# Designing a minibinder against a Sphingobium HPt domain

The target, an HPt domain-containing protein from Sphingobium, poses a problem of mixed chemistry. Its helices present a hydrophobic patch of leucine, valine, phenylalanine and isoleucine, bordered by many acidic side chains, a few basic ones and some small polar residues. A binder covering such a surface displaces water from greasy and charged groups alike, and has to accommodate both.

Target sequence: MNTLLDWTRALQNADGDEELLIELAGVFIDEGPEMMRQVRAAIDAQDAHELQRAAHSLKGSAHIFAASAATDAAFRLEAMGAEGNFKDAADGWSILRFEIDGLLAALKERVGGQRPDQARNEHNI

Starting binder, 93 residues: MKKRAVINVEFIFDPEEGEVRPKVSLELYDPEKPEPMTINMSAKRPVKVSDPEALEKLEERVEEVVRIFKRFAEKLGFEVEVKVSRREKRRRR

Backbone model:
Amino acid sequence: MNTLLDWTRALQNADGDEELLIELAGVFIDEGPEMMRQVRAAIDAQDAHELQRAAHSLKGSAHIFAASAATDAAFRLEAMGAEGNFKDAADGWSILRFEIDGLLAALKERVGGQRPDQARNEHNI
Amino acid sequence: MKKRAVINVEFIFDPEEGEVRPKVSLELYDPEKPEPMTINMSAKRPVKVSDPEALEKLEERVEEVVRIFKRFAEKLGFEVEVKVSRREKRRRR
């Protein structure tokens, strides 16, 4: 995950507040897989409005972390939803999956040693 | 025009499974942008309505996410509104 996440630029989006950015990353780590499922389901159902909505949400989330490749991939699917044109949706999904999976992995690595409540949960075994 | 944010908190009840699932979203309306930015969240695991400890943890998690979203939106200069609603998984019209 050496080039998918520019933490310095992501910090600028959170006005330099690293604790807030880590908390936002935790939310996205928890919810990103469901957001991806929603995009896939919209493509499978050829539901243009739902594709636009779900992809728009992923675009916003990727933008928080300055993940321009993921943001662009989400934007392309959002545009397909807005146009009702699913011709390239399978290719768009593959690119989006690659970029979002990479972003989630990078965020997990960054946050894995710094999530306060996750670091304390090992007593729950 | 002013920068506005809406945090939508929805609790979705599934009466067949006896479960509740939250859905939390943040919408950022920037007058200099043609479209709002949206972040959407759903809990992966619904909880049993018959389990008061799980319900309390679910509510605490929802409150935590709302606090995070609100702080983020406020740091970016958005005026924040929080909307809370409930619905059943199967709706009749």

A script chooses the substitutions, and each variant is built on the working design, the best one so far, and compared with it. All structures and binding outcomes here are computed, not measured.

At the start, a binder helix lays Ile68, Phe69 and Phe72 on the hydrophobic patch, while a binder loop, including positions 35 to 42, runs past the target's His56, Ile64 and Glu31.

1. Methionine 37 to histidine and serine 42 to histidine, when placed in the working design, leave predicted binding about where it was. In the binder's loop, His37 still rests on the target's His63 but leaves Gly60. His42 gives up a backbone hydrogen bond to the target's Glu31 and only grazes that area. These lost contacts seem to matter little, and the starting design stays.

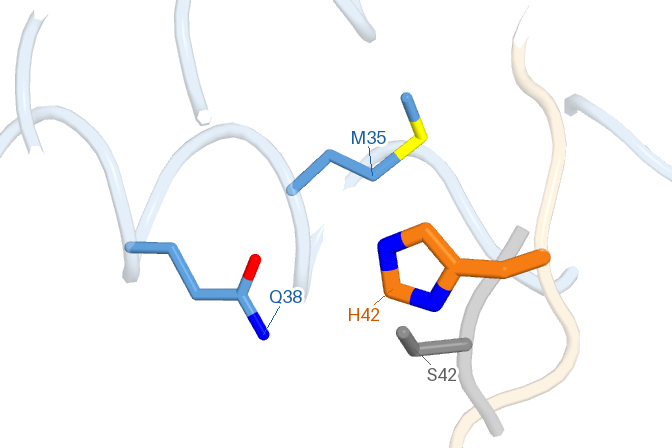
Serine 42 to histidine near the target's Met35 and Gln38, with the old binder laid onto the new pose; in close-ups the old side chain is gray, the new one orange and target residues blue. In every panel, a dashed line is a polar contact in that particular model; the text goes by what most predictions agree on, which may be fewer bonds.

2. The likely effect of methionine 41 to arginine with phenylalanine 72 to leucine is that binding gets much weaker. Met41 had lain against the target's Val27 and Glu31, and Phe72 against its Leu20, Leu24 and Ile64. The variant cannot be placed reliably on the target, so lost hydrophobic packing is only a plausible cause. Neither substitution is kept.

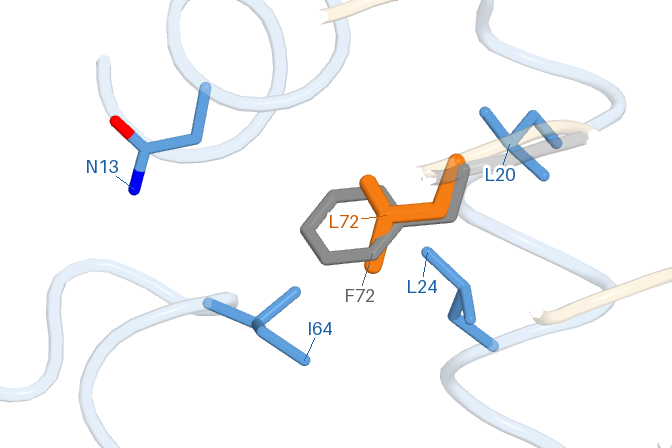
Phenylalanine 72 to leucine, with the target's Leu20, Leu24 and Ile64.

3. For phenylalanine 72 to glutamate with lysine 75 to leucine, the model expects binding to fall sharply. No dependable bound structure emerges. The pair puts a charge where a ring met hydrophobic side chains, and it removes the salt bridge from Lys75 to the target's Asp17. Either could be costly, and both are dropped.

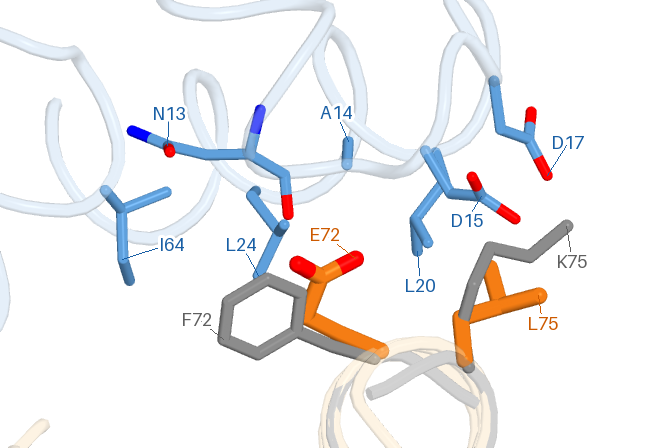
Phenylalanine 72 to glutamate and lysine 75 to leucine, laid onto the earlier pose beside the target's Asp17, Leu20, Leu24 and Ile64.

4. Isoleucine 39 to valine with arginine 71 to glutamate is predicted to be roughly neutral for binding. The smaller Val39 still reaches the target's Ile64. Glu71 stays against the target's Leu20, but loses the salt bridge to Asp17 and sits near the like-charged Glu23. A new contact between the binder's Met41 and the target's Phe28 may offset that. The working design is unchanged.

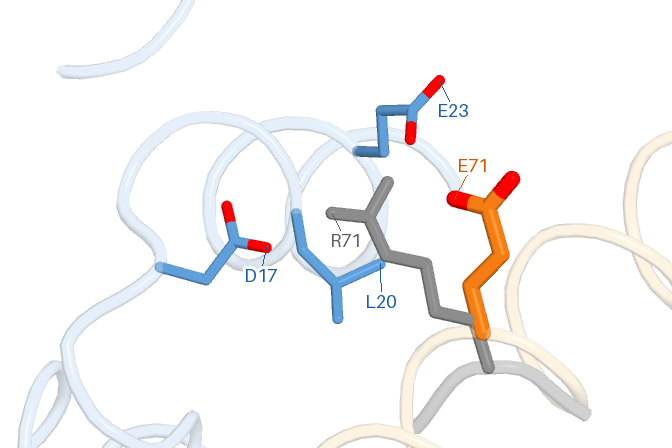
Arginine 71 to glutamate, with the target's Asp17, Leu20 and Glu23.

5. Applied to the working design, glutamate 35 to asparagine, methionine 41 to histidine, serine 42 to glutamine and lysine 75 to histidine strongly disfavor predicted binding. The binder's Glu35 and Lys75 had formed salt bridges with the target's Lys59 and Asp17, respectively. Losing those charges may hurt, but with no trustworthy model of the complex the cause stays open. The set is discarded.

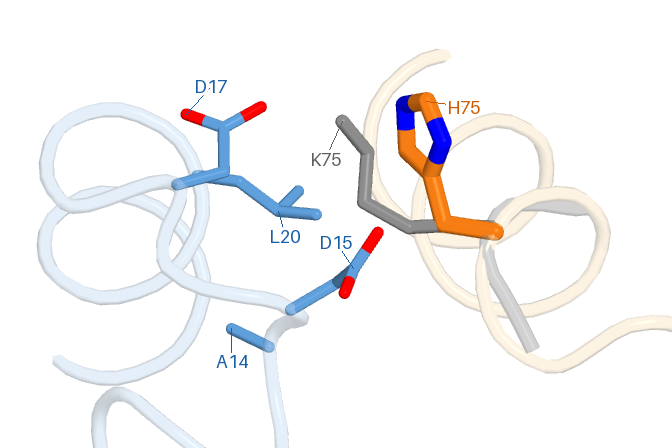
Lysine 75 to histidine, laid onto the earlier pose near the target's Asp15, Asp17 and Leu20.

6. Asparagine 40 to tyrosine, methionine 41 to lysine, isoleucine 68 to glycine and phenylalanine 72 to valine, within the binding region, heavily disfavor modelled binding. The binder's position becomes uncertain. Ile68 and Phe72 had both covered the target's Leu24, so shrinking them probably strips away packing, and glycine also tends to loosen a helix. None is carried forward.

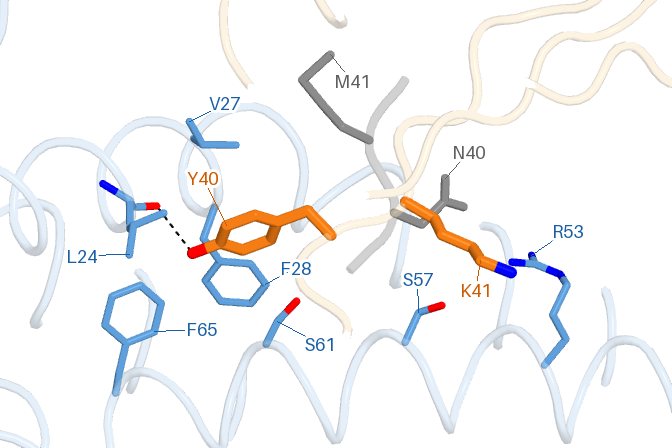
Asparagine 40 to tyrosine and methionine 41 to lysine, with the target's Val27, Phe28, Arg53 and Ser57.

7. Asparagine 40 to phenylalanine and serine 42 to valine, when placed in the working design, shift predicted binding favorably. Asn40 had only skimmed the surface, whereas Phe40 settles on the target's Ser57. Val42 trades a backbone hydrogen bond to the target's Glu31 for packing against Glu34. The added nonpolar contact appears to outweigh this loss and that of the bond from the binder's Pro36 to the target's His56. This variant becomes the working design.

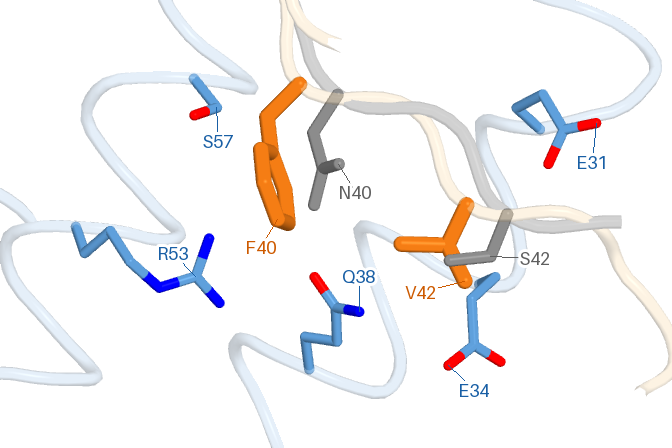
Asparagine 40 to phenylalanine and serine 42 to valine, with the target's Glu31, Glu34 and Ser57.

8. The likely effect of phenylalanine 40 to serine with leucine 76 to arginine is that binding gets weaker. Ser40 makes a backbone hydrogen bond to the target's Ser61, but the packing on Ser57 is gone. Binder position 76 stays at the fringe with either side chain, which makes the missing ring the likelier cause. The working design stands.

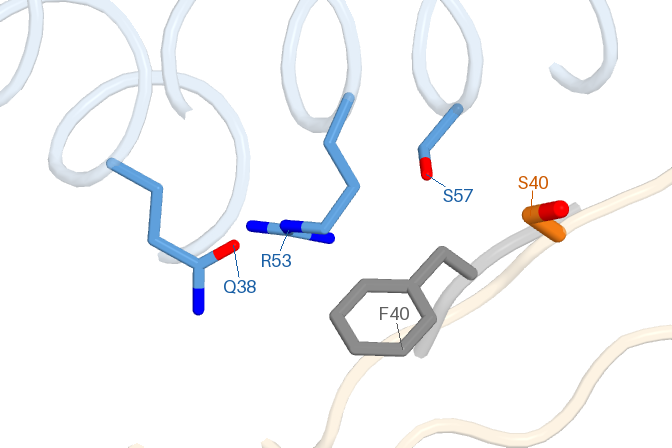
Phenylalanine 40 to serine, with the target's Gln38, Arg53 and Ser57.

9. For phenylalanine 72 to valine with leucine 76 to phenylalanine, the model expects binding to fall a long way. Val72 touches the target's Leu20 and Leu24 but no longer spans to Ile64, and the binder's Met41 slips off the target's Val27. Phe76 hardly meets the target, so a ring there apparently cannot replace one at 72. Both are dropped.

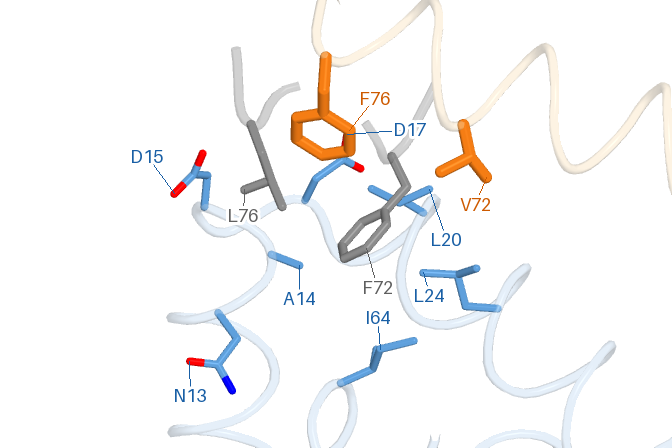
Phenylalanine 72 to valine and leucine 76 to phenylalanine, with the target's Asp15, Leu20, Leu24 and Ile64.

10. The combination of valine 24 to lysine, methionine 37 to glutamate, methionine 41 to glutamate and phenylalanine 69 to histidine is predicted to be highly favorable for binding. On a binder strand, Lys24 forms a salt bridge with the target's Glu31, where valine had no lasting contact. Position 41 leaves the target's Val27 and Glu31 to form a salt bridge with Arg53 and a backbone hydrogen bond to Ser57. The binder's Phe40 moves onto the target's Val27, Phe28 and Ser61, and the binder's Lys23 no longer sits near the like charge of Arg53. Glu37 and His69 make only glancing contact, having lost their predecessors' packing. The loop seems to reseat with better-matched charges, though no single substitution can claim the gain. All four enter the working design.

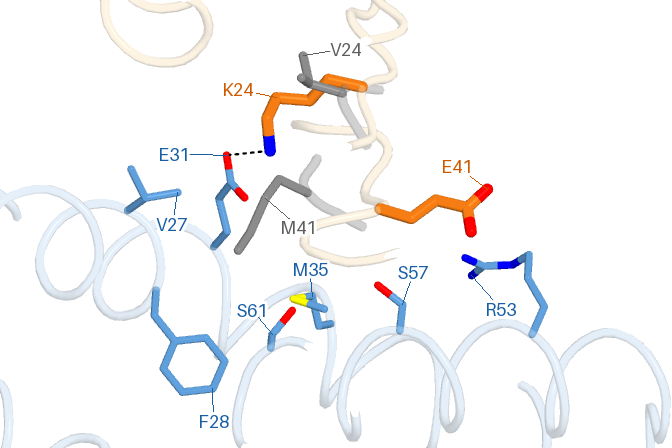
Methionine 41 to glutamate and valine 24 to lysine, with the target's Val27, Glu31, Arg53 and Ser57.

11. Applied to the working design, arginine 61 to aspartate with isoleucine 68 to tyrosine strongly disfavors computed binding. On the binder's helix, Asp61 loses the salt bridge to the target's Asp30. Tyr68 hydrogen bonds to the target's Glu23 but no longer covers Leu24. New hydrogen bonds from the binder's loop apparently cannot make up for these losses, and the variant is set aside.

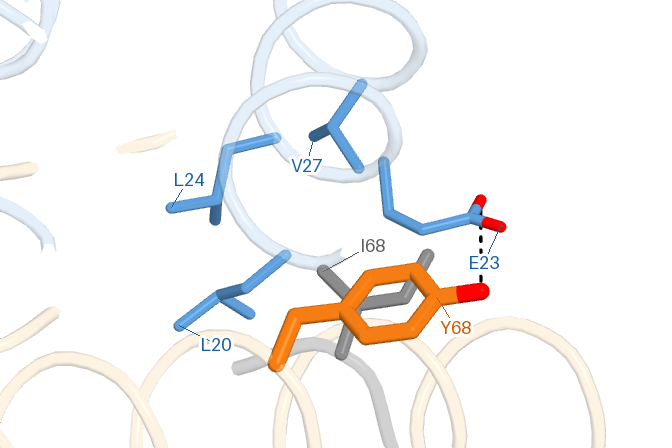
Isoleucine 68 to tyrosine, with the target's Glu23, Leu24 and Val27.

12. Phenylalanine 40 to tyrosine and lysine 44 to arginine, within the binding loop, greatly disfavor predicted binding. Phe40 had nestled among the target's Leu24, Val27, Phe28, Ser61 and Ile64, with backbone hydrogen bonds to Ser57 and Ser61. Tyr40 merely brushes the target's Met35, perhaps because its hydroxyl is hard to bury in that largely nonpolar pocket. Arg44 also loses lysine's salt bridge to the target's Asp30. Neither is kept.

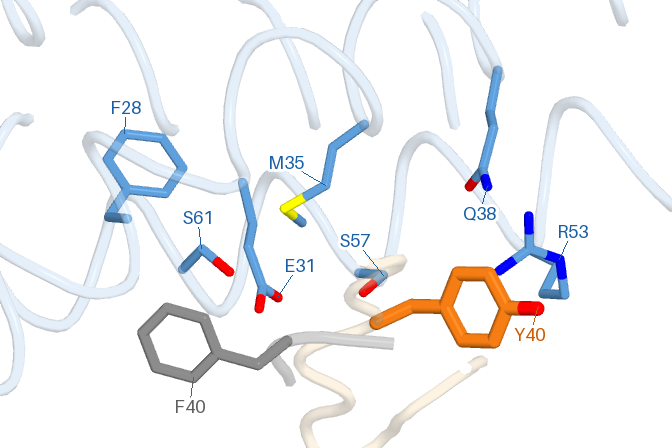
Phenylalanine 40 to tyrosine, with the target's Phe28, Met35, Ser57 and Ser61.

13. Valine 42 to asparagine and lysine 44 to arginine, when placed in the working design, shift predicted binding unfavorably. Asn42 keeps valine's packing and adds a hydrogen bond to the target's Gln38, while Arg44 pairs with the target's Glu31 as well as Asp30. These contacts do not explain the decline. The working design stays.

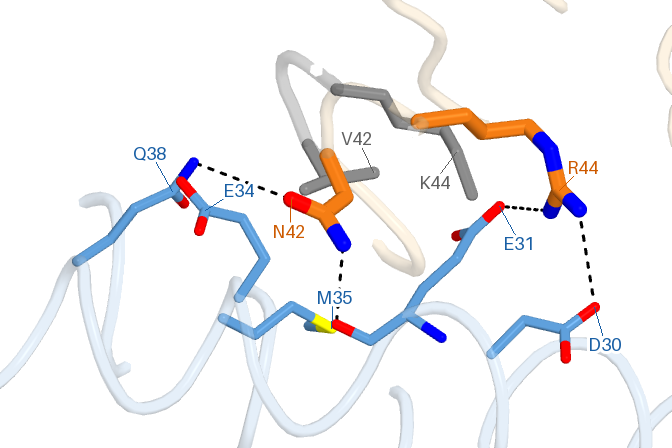
Valine 42 to asparagine and lysine 44 to arginine, with the target's Asp30, Glu31 and Gln38.

14. The likely effect of lysine 44 to arginine with phenylalanine 72 to tryptophan is that binding gets neither clearly stronger nor weaker. Trp72 still spans the target's Leu20, Leu24 and Ile64, and it hydrogen bonds to the backbone of Asn13. Arg44 again pairs with the target's Asp30 and Glu31, but the binder's Phe40 leaves the target's Val27 and Phe28. Gains and losses may cancel, and the variant is not adopted.

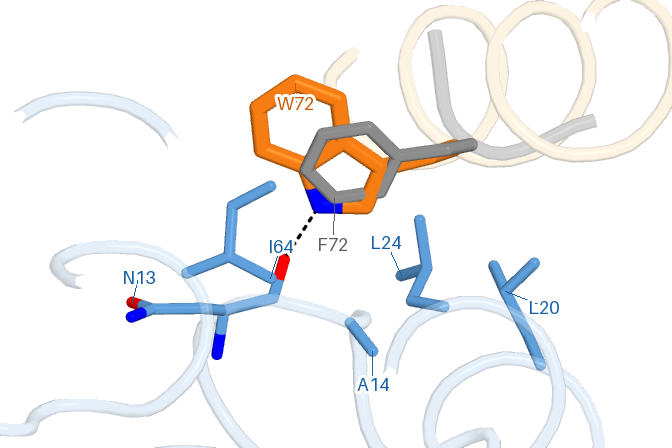
Phenylalanine 72 to tryptophan, with the target's Asn13, Leu20, Leu24 and Ile64.

15. For phenylalanine 40 to tyrosine with glutamate 41 to tyrosine, the model expects binding to fall. Tyr40 again lies outside the pocket, now against the target's Arg53 and Ser57. Tyr41 covers the target's Val27, Glu31 and Met35 but has no salt bridge to Arg53. Its packing seems a poor exchange for the buried ring and the charge pair, and both substitutions are dropped.

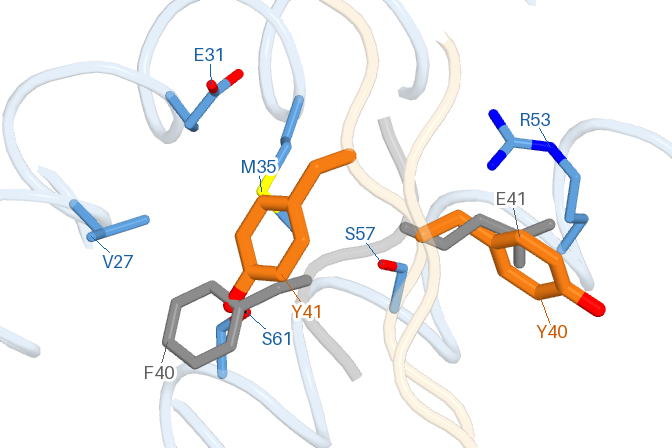
Phenylalanine 40 to tyrosine and glutamate 41 to tyrosine near the target's Val27, Arg53 and Ser57, with the old binder laid onto the new pose.

16. Isoleucine 39 to proline with lysine 44 to leucine is predicted to be favorable for binding. Pro39 keeps contact with the target's Gly60 and Ile64 and takes over the packing on Ser61 from the binder's Phe40. The binder's Pro36 and Thr38 gain backbone hydrogen bonds to the target's His56 and Ser57. Leu44 exchanges the salt bridge to the target's Asp30 for packing on Glu31. Proline may hold the loop in a suitable shape, although its effect cannot be separated from leucine's. Both are kept.

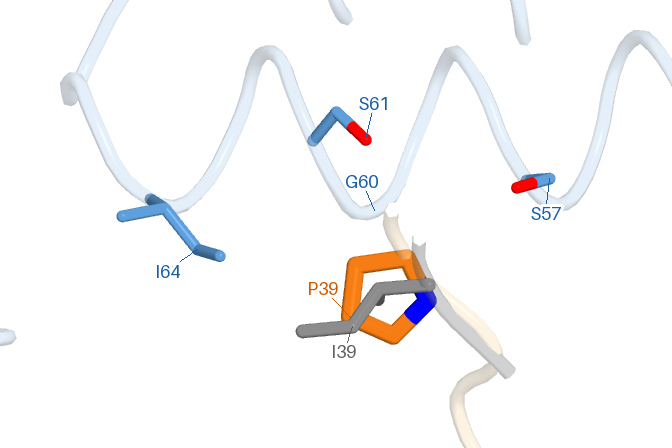
Isoleucine 39 to proline, with the target's Ser57, Gly60, Ser61 and Ile64.

The best design overall combines the substitutions of variants 7, 10 and 16. It is predicted to bind far better than the start, and its interface is modelled with confidence.

Final sequence: MKKRAVINVEFIFDPEEGEVRPKKSLELYDPEKPEPETPFEVALRPVKVSDPEALEKLEERVEEVVRIHKRFAEKLGFEVEVKVSRREKRRRR

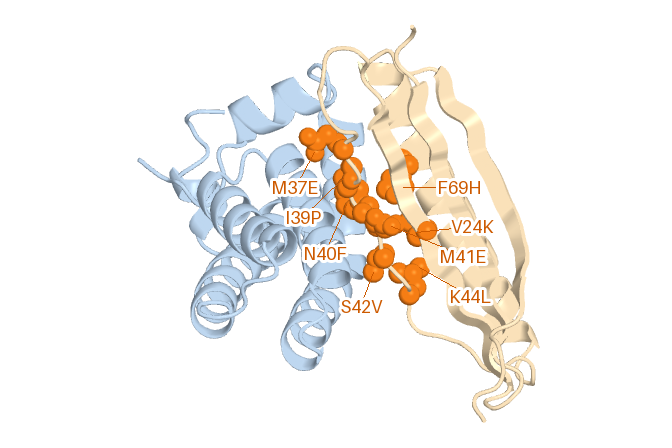
The whole final complex, with the target pale blue, the binder pale orange and side chains that differ from the start as orange spheres.

For this target, the predictions favor a binder with two aromatic anchors. On the helix, position 72 suits a ring that spans the target's Leu20, Leu24 and Ile64: phenylalanine serves, and tryptophan appears tolerated. The binder's Ile68 extends that packing, while its Arg61 and Lys75 meet the target's Asp30 and Asp17.

In the binder's loop, they favor phenylalanine at 40 in the hydrophobic pocket, with proline at 39, valine at 42, leucine at 44 and backbone hydrogen bonds to the target's His56, Ser57 and Ser61. Complementary charges sit around this anchor, with glutamate at 41 for the target's Arg53 and lysine at strand position 24 for its Glu31.

Because substitutions always came in groups, these preferences are inferred. On that evidence, the predictions favor avoiding smaller or charged residues at binder position 72, tyrosine or serine at 40, glycine or tyrosine at 68, and the loss of positive charge at 61 or 75.